Side-chain edits in a minibinder against a Curtobacterium hydrolase

Target, a hydrolase from Curtobacterium: MLDLFGLRVPPHRSDELWGDSAFEHPPVAGVKNLDLVLFNETDHAWGAHVALMVPTGLLHLSAEVGRPTLWQWSDFSLRTRYRTVIGAVRIVR

Starting minibinder: MTEEEREERRKRLRKIIIKILFFMAKQMKEHGDPDYEAIKSLAKEYARDSEEDDDIDLSEFDFDFDD

A model of the two together, with the target as the first chain:
């Protein structure tokens, strides 16, 4: 799970990361490399899945695949679990 | 939070994201995923731009991947 981290980074869970006004929340159309993108089944940030934007796609720790993997946007949108893009969080410049 | 504290948090988070990129690239390589090269190259690029000239050691990230 790319729960960015409360695990390794600030001790925020994905919902706390989304709610932290100190971070910029760019629009999905303006996502840049190393932005975090949050997905959920619903429009609620609690329990959201986090992926990391890289030049070739969205890097995430996939429970379905069982390891870190690079997915395209369409890979997420095809699955009910990830059907809602909650938004993006910019931590790195 | 002060501007100084905010900037320091940003620097820490950048380093952690770089270390995560290395870790994930290592895992992808171990599973034969050729995309690992692009992720490793990205991590190296961002690490090179860091003010710290450290070797990044993934052993500090004690990830349990349940198989």
């Amino acid at each position: 799970m790319l729960d960015l981290f409360g695990l390794r980074v600030p001790p925020h869970r994905s919902d706390e990361l989304w709610g932290d006004s100190a971070f910029e929340h760019p629009p999905v159309a303006g996502v840049k490399n190393l932005d975090l993108v949050l997905f959920n089944e619903t429009d609620h940030a609690w329990g959201a899945h986090v992926a990391l934007m890289v030049p070739t796609g969205l890097l995430h720790l996939s429970a379905e695949v069982g390891r870190p993997t690079l997915w395209q946007w369409s890979d997420f949108s095809l699955r009910t679990r990830y059907r809602t893009v909650i938004g993006a969080v910019r931590i790195v410049r | 939070m002060t501007e100084e504290e905010r900037e320091e948090r940003r620097k820490r988070l950048r380093k952690i994201i770089i270390k995560i990129l290395f870790f994930m690239a290592k895992q992808m390589k171990e599973h034969g995923d050729p995309d690992y090269e692009a992720i490793k190259s990205l991590a190296k690029e961002y690490a090179r731009d860091s003010e710290e000239d450290d070797d990044i050691d993934l052993s500090e990230f004690d990830f349990d991947f349940d198989d």

All structures and changes in binding described here were predicted by computation, and none was checked by measurement.

1. The first edit was Ile17→Val in binder helix 1, where the isoleucine lay against target Leu34, Leu52 and Ile91. Predicted affinity was about the same, so the starting design remained the running best. Valine kept Leu52 and Ile91 and traded Leu34 for target Val92, while binder Ile16 lost target Val9. This hydrophobic patch apparently accepted a slightly smaller branched side chain.

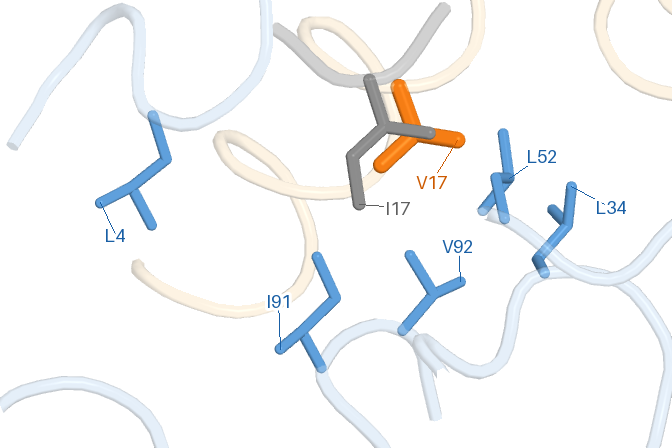
Ile17→Val, with the old side chain in gray, the new one in orange, and target residues including Leu34, Leu52, Ile91 and Val92 in blue. In every panel, a dashed line is a polar contact in that particular model; the discussion ignores those that don't recur across predictions.

2. Arg10→Leu and Ile20→Val came together in helix 1, where Arg10 only grazed target Ile91 and Ile20 rested on target Phe5. Predicted affinity increased, and both edits were carried forward. Leu10 settled against target Phe23 and Ile91, and Val20 kept Phe5. Binder Leu21 and Tyr46 also gained target Leu34 and Val92, respectively. Placing leucine instead of a charged side chain on a nonpolar surface is a plausible reason, although neither edit was tested alone.

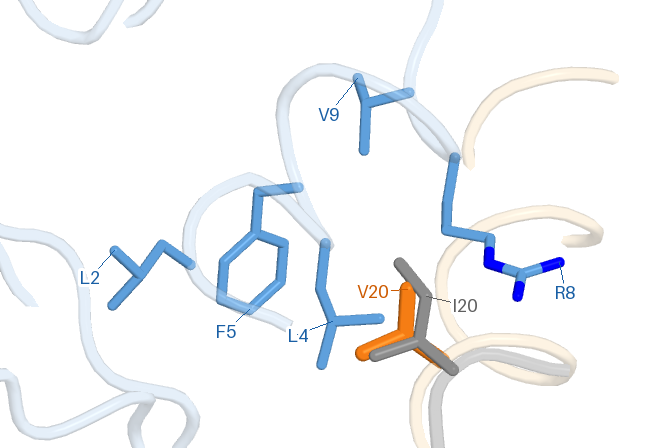
Ile20→Val beside target Leu2, Leu4, Phe5, Arg8 and Val9.

3. Ile16→Arg replaced a helix 1 residue that leaned on target Arg8. The edit was predicted to be harmless but no improvement, and it was not kept. The arginine only brushed target Phe5, while binder Phe23 gained target Leu2 and binder Met24 gained target Gly6 and Leu7. Either the old contact contributed little or the new ones made up for it.

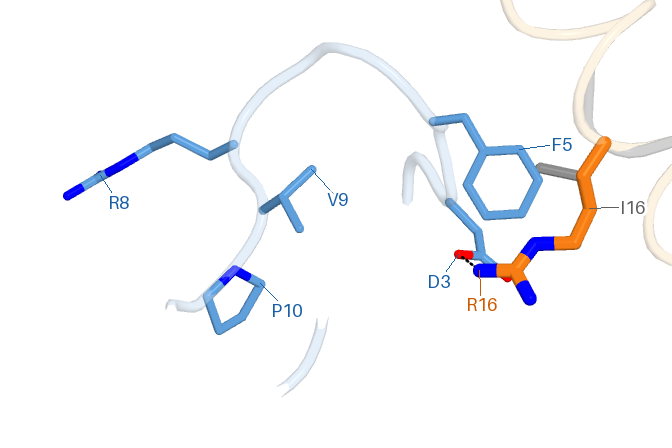
Ile16→Arg near target Asp3, Phe5, Arg8, Val9 and Pro10.

4. Further along helix 1, Met24→Gln changed a side chain nestled among target Leu4, Phe5, Leu59 and Pro68. Predicted affinity was lower, so methionine stayed. Glutamine held only Leu59, and the binder shifted, with its residues 13, 14 and 17 losing contacts while others formed elsewhere. Glutamine is about as long as methionine, but its polar amide probably suited these nonpolar neighbors poorly.

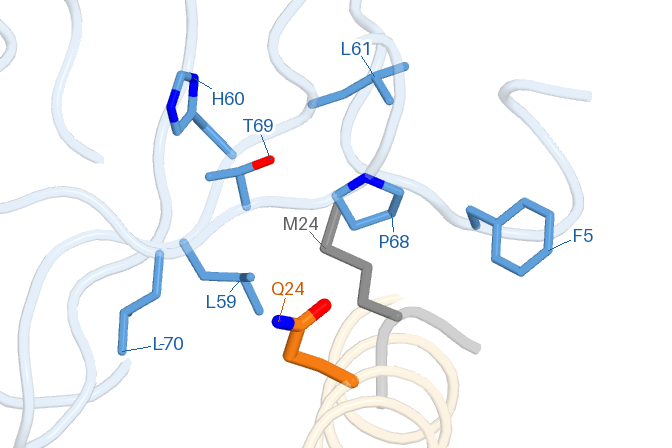
Met24→Gln among target residues including Phe5, Leu59, His60 and Pro68.

5. In helix 2, Ile39→Leu altered a residue that touched target Val54 and Leu59. The calculation disfavored this variant, and it was dropped. Leucine reached the same partners, and binder Phe23 gained target Leu2, so the contacts do not explain the decline. Moving the side chain's branch point may have made the fit less snug.

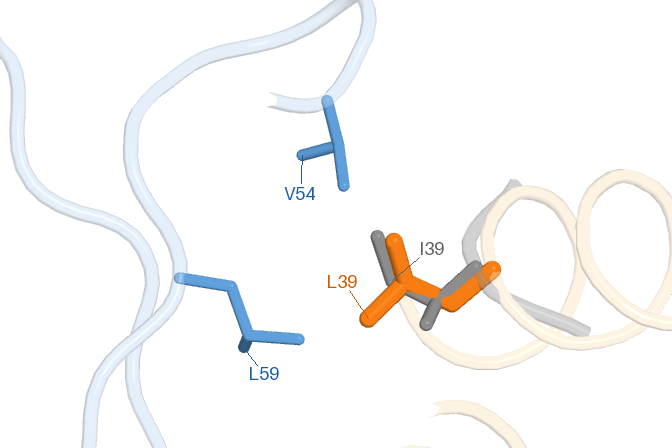
Ile39→Leu with target Val54 and Leu59.

6. Met24→Leu returned to the helix 1 methionine that contacted target Leu4, Phe5, Leu59 and Pro68. The edit was predicted to be severely damaging and was discarded. The binder could not be placed reliably on the target, leaving no new contacts to interpret. Hydrophobicity alone seemed insufficient here, perhaps because the shorter, forked leucine lacked the reach of methionine.

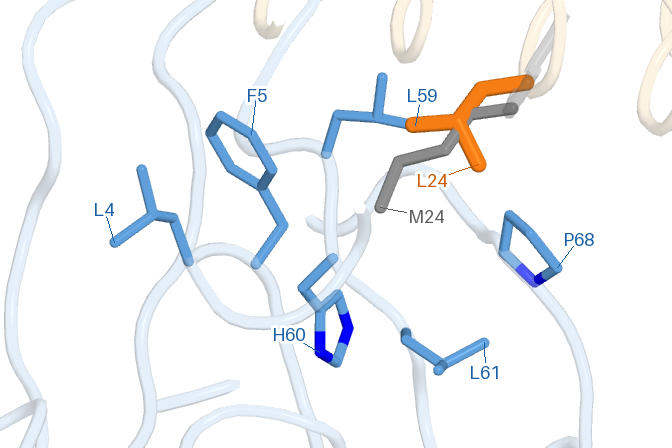
Met24→Leu with target residues including Leu4, Phe5, Leu59 and Pro68.

7. This variant combined Arg9→Asn and Ile16→Tyr in helix 1. Arg9 had formed a salt bridge with target Asp20, and Ile16 had touched target Arg8. Predicted affinity decreased, and neither edit was retained. Asn9 had no lasting partner, while Tyr16 lay against target Gly6. The lost salt bridge is a likely cause, since position 16 had already tolerated arginine, but a cost from the tyrosine cannot be excluded.

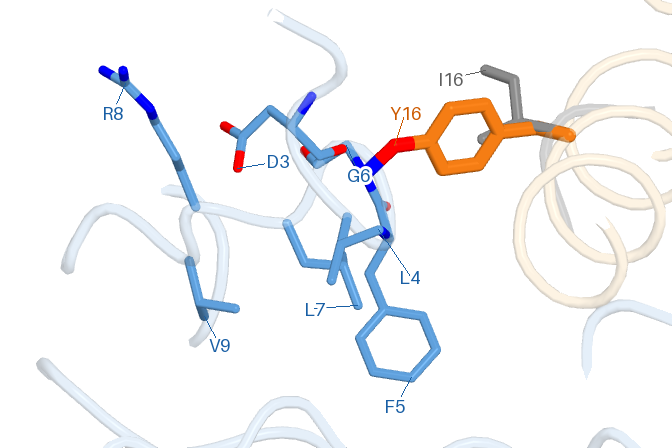
Ile16→Tyr alongside the target stretch from Asp3 to Val9.

8. Met24→Tyr put an aromatic ring at the helix 1 site facing target Leu4, Phe5, Leu59 and Pro68. Predicted affinity was higher, and this variant became the running best. Tyrosine kept Leu59 and Pro68 and exchanged Leu4 and Phe5 for target His60 and Leu61. Elsewhere, binder Leu21 lost target Leu52, and binder Arg6 came near the like-charged target Arg93. A long, flat ring probably covered this surface better than methionine, with more reach than leucine and more nonpolar area than glutamine.

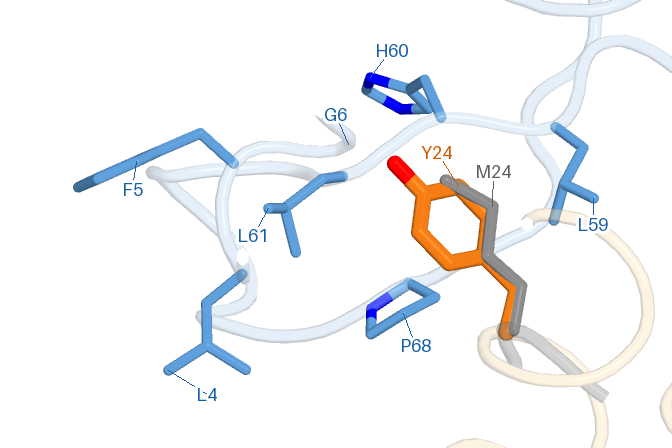
Met24→Tyr among target residues including Leu59, His60, Leu61 and Pro68.

9. Ile16→Val in helix 1 was paired with Ile39→Met in helix 2. By now Ile16 had no consistent partner, whereas Ile39 sat against target Val54, Leu59 and Leu70. The pair was predicted to be very harmful and was not kept. Val16 touched target Gly6, but Met39 made no stable contact. The binder moved, gaining some contacts but losing others, including a hydrogen bond from its Arg6 to the backbone of target Ala22. Lost packing at position 39 seems the likelier cause, given the earlier result with leucine there.

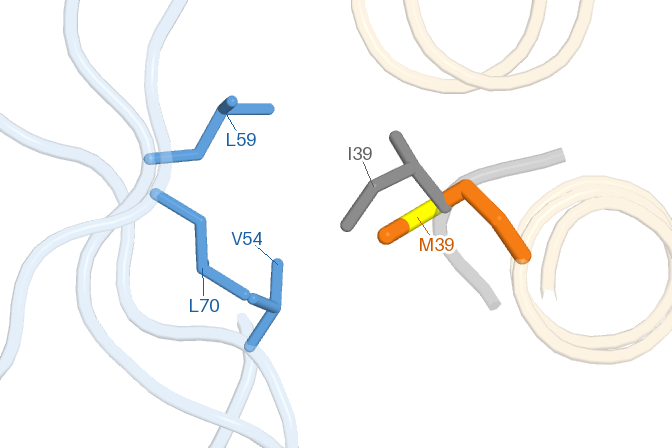
Ile39→Met with target Val54, Leu59 and Leu70.

10. Ile39→Pro changed the same helix 2 contact with target Val54, Leu59 and Leu70, while Phe61→His changed a binder loop residue with no regular partner. Predicted affinity decreased sharply, and the running best stood. Pro39 retained only Leu59, His61 stayed unengaged, and the binder sat differently on the target. Proline lacks the backbone NH needed for helical hydrogen bonding, so it may have distorted helix 2 as well as covering less surface.

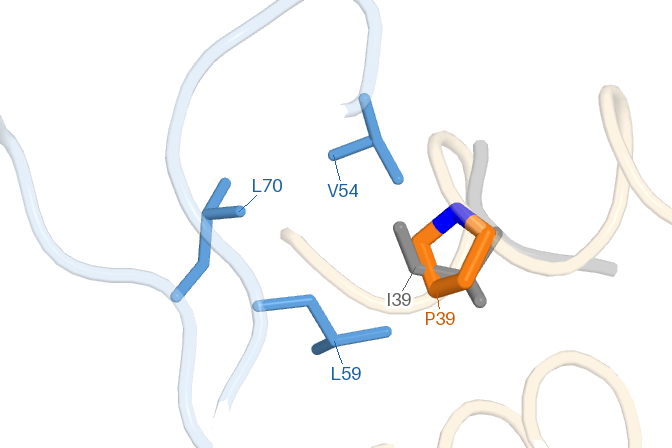
Ile39→Pro beside target Val54, Leu59 and Leu70.

11. Arg9→Leu and Val20→Leu were made in helix 1, where Arg9 paired with target Asp20 and Val20 only skimmed target Leu2 and Leu52. The calculation strongly disfavored the variant, and both edits were dropped. Leu9 touched target Phe23, Leu20 reached target Leu7, and binder Leu21 regained target Leu52. The added nonpolar contact apparently could not replace the salt bridge, though the larger residue at position 20 may also have hurt.

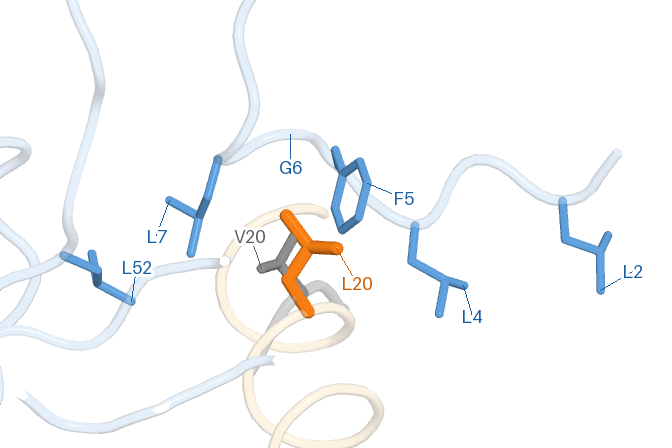
Val20→Leu near target residues including Leu2, Leu7 and Leu52.

12. Arg9→His and Ile39→Ala edited both the helix 1 partner of target Asp20 and the helix 2 residue resting on target Val54, Leu59 and Leu70. Predicted affinity was far lower, and neither edit was adopted. No dependable binding arrangement emerged, so contacts cannot explain the result. Histidine is shorter than arginine and mostly neutral, and alanine offers only a methyl group, so both sites may have weakened at once.

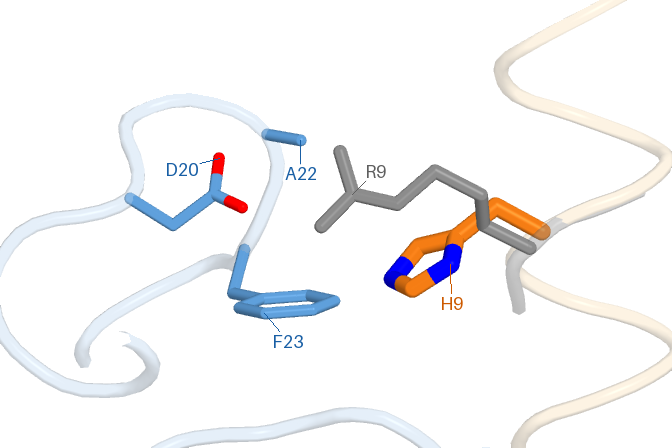
Arg9→His, with the variant overlaid on the earlier design's pose, near target Asp20, Ala22 and Phe23.

13. Gln27→Ile replaced a residue late in helix 1 that lay against target Pro68. The edit was predicted to be advantageous and joined the running best. Isoleucine touched the same proline, so no new partner accounts for the gain. A hydrocarbon side chain probably matched the nonpolar proline ring better than an amide did.

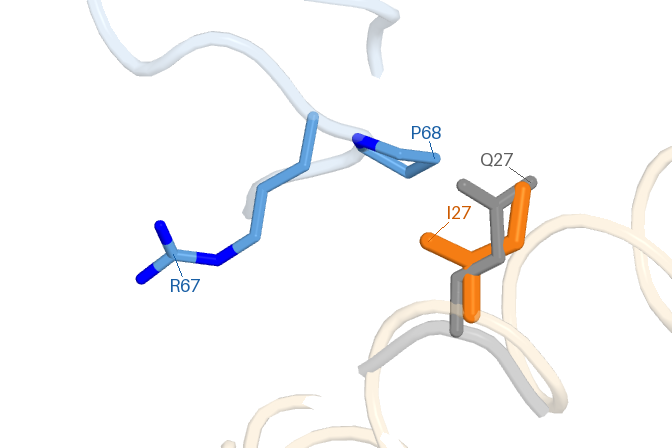
Gln27→Ile beside target Arg67 and Pro68.

14. Leu13→Phe enlarged a helix 1 side chain seated on target Phe23 and Ile91. Predicted affinity was essentially unchanged, and leucine stayed. The ring kept those partners and also reached target Met1 and His12, while binder Arg9 added packing against target Asp20. There seemed to be room for a larger hydrophobic residue, but the extra contacts brought no clear benefit.

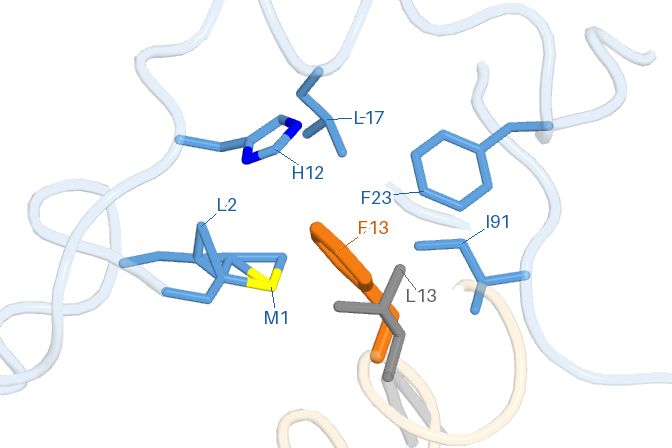
Leu13→Phe among target residues including Met1, His12, Phe23 and Ile91.

15. Leu42→Val in helix 2 came with Phe63→Leu in a binder loop. Leu42 had contacted target Val54 and Pro55, while Phe63 had no persistent contact. The pair was predicted to be helpful and was carried forward. Val42 kept only Pro55, and Leu63 remained unengaged. Binder Arg14 and Asp53 now lay against target Arg93, binder Ile17 moved from target Val92 to Leu52, and binder Leu21 lost target Leu34. The smaller valine may have let the interface settle differently, but an indirect effect of the loop edit is also possible.

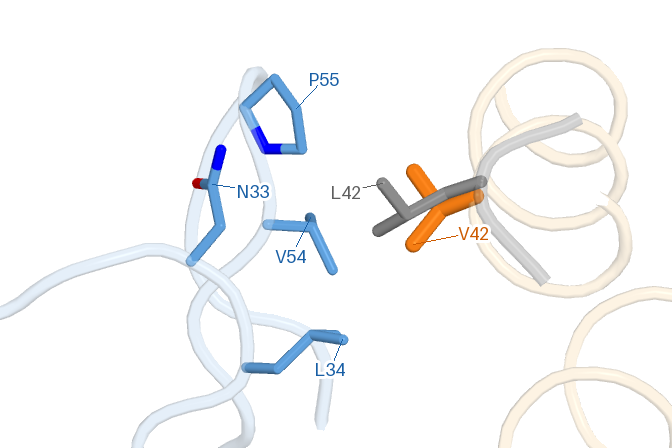
Leu42→Val with target Asn33, Leu34, Val54 and Pro55.

16. Leu13→Arg and Arg14→Glu changed neighbors in helix 1. Leu13 had rested on target Phe23 and Ile91. Arg14 had touched target Ile91, hydrogen-bonded to its backbone, and lain against the like-charged target Arg93. Predicted affinity decreased greatly, and the variant was discarded. Glu14 did form a salt bridge with Arg93, and Arg13 kept the leucine's partners while bonding to the Ile91 backbone. However, the binder shifted, separating its Arg6 from target Ala22 and its Arg9 from target Asp20. Those losses, perhaps along with the cost of a charge on a nonpolar patch, probably outweighed the new pairing.

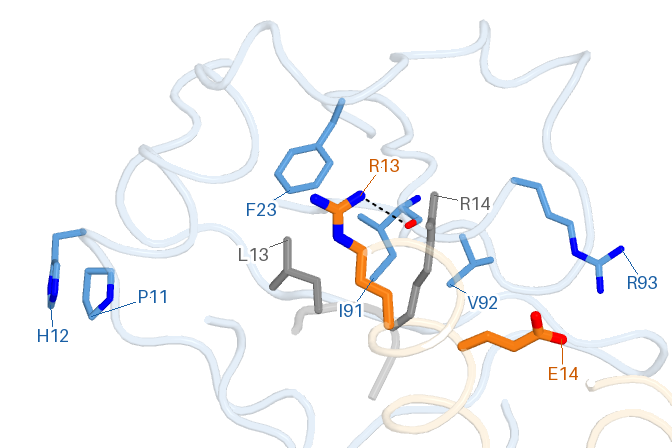
Leu13→Arg and Arg14→Glu near target residues including Phe23, Ile91, Val92 and Arg93.

The best design overall was variant 15, which carried Arg10→Leu, Ile20→Val, Met24→Tyr, Gln27→Ile, Leu42→Val and Phe63→Leu. Its predicted affinity was far higher than that of the starting design, and its interface was modelled with confidence.

Final sequence: MTEEEREERLKRLRKIIIKVLFFYAKIMKEHGDPDYEAIKSVAKEYARDSEEDDDIDLSEFDLDFDD

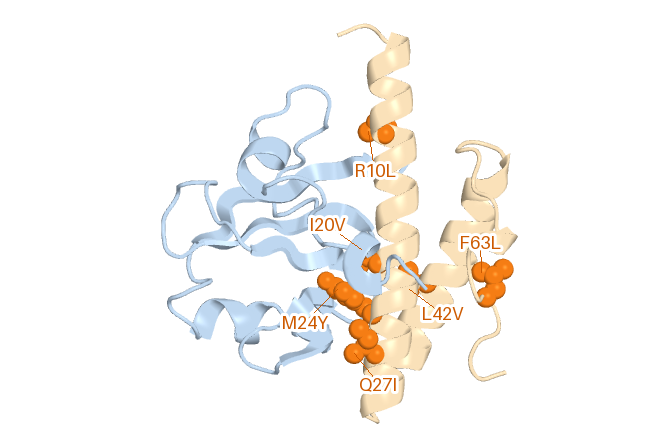
The final complex, with the target in pale blue, the binder in pale orange, and side chains that differ from the start as orange spheres.

Against this target, the predictions favor a long nonpolar face on binder helix 1. Leu10 and Leu13 covered target Phe23 and Ile91, and binder Ile17 and Leu21 extended that face onto target Leu52. Size was somewhat flexible here, since phenylalanine at 13 and valine at 17 were tolerated. The clearest single gains lay around target Pro68, with isoleucine at binder position 27 and tyrosine at 24, which also covered target Leu59 through Leu61. Position 24 appeared to need both reach and nonpolar area, as glutamine was disfavored and leucine strongly so.

On helix 2, the predictions favor isoleucine at 39 against target Leu59. Even leucine did worse, and paired edits containing methionine, proline or alanine there did far worse. Binder Val42 on target Pro55 and binder Tyr46 on target Leu34 and Val92 continued this face, although valine was only tested alongside another edit.

The calculations also favor keeping the polar links, particularly binder Arg9 with target Asp20. Every variant that lost this salt bridge fared worse, though none isolated its effect. In the final model, binder Arg6 and Arg14 also bonded to the target backbone at Ala22 and Ile91, and binder Asp53 and Asp54 engaged target Arg93. The predictions argue against putting polar or charged side chains on the nonpolar face, and against pursuing a new salt bridge or extra packing at the expense of these existing links.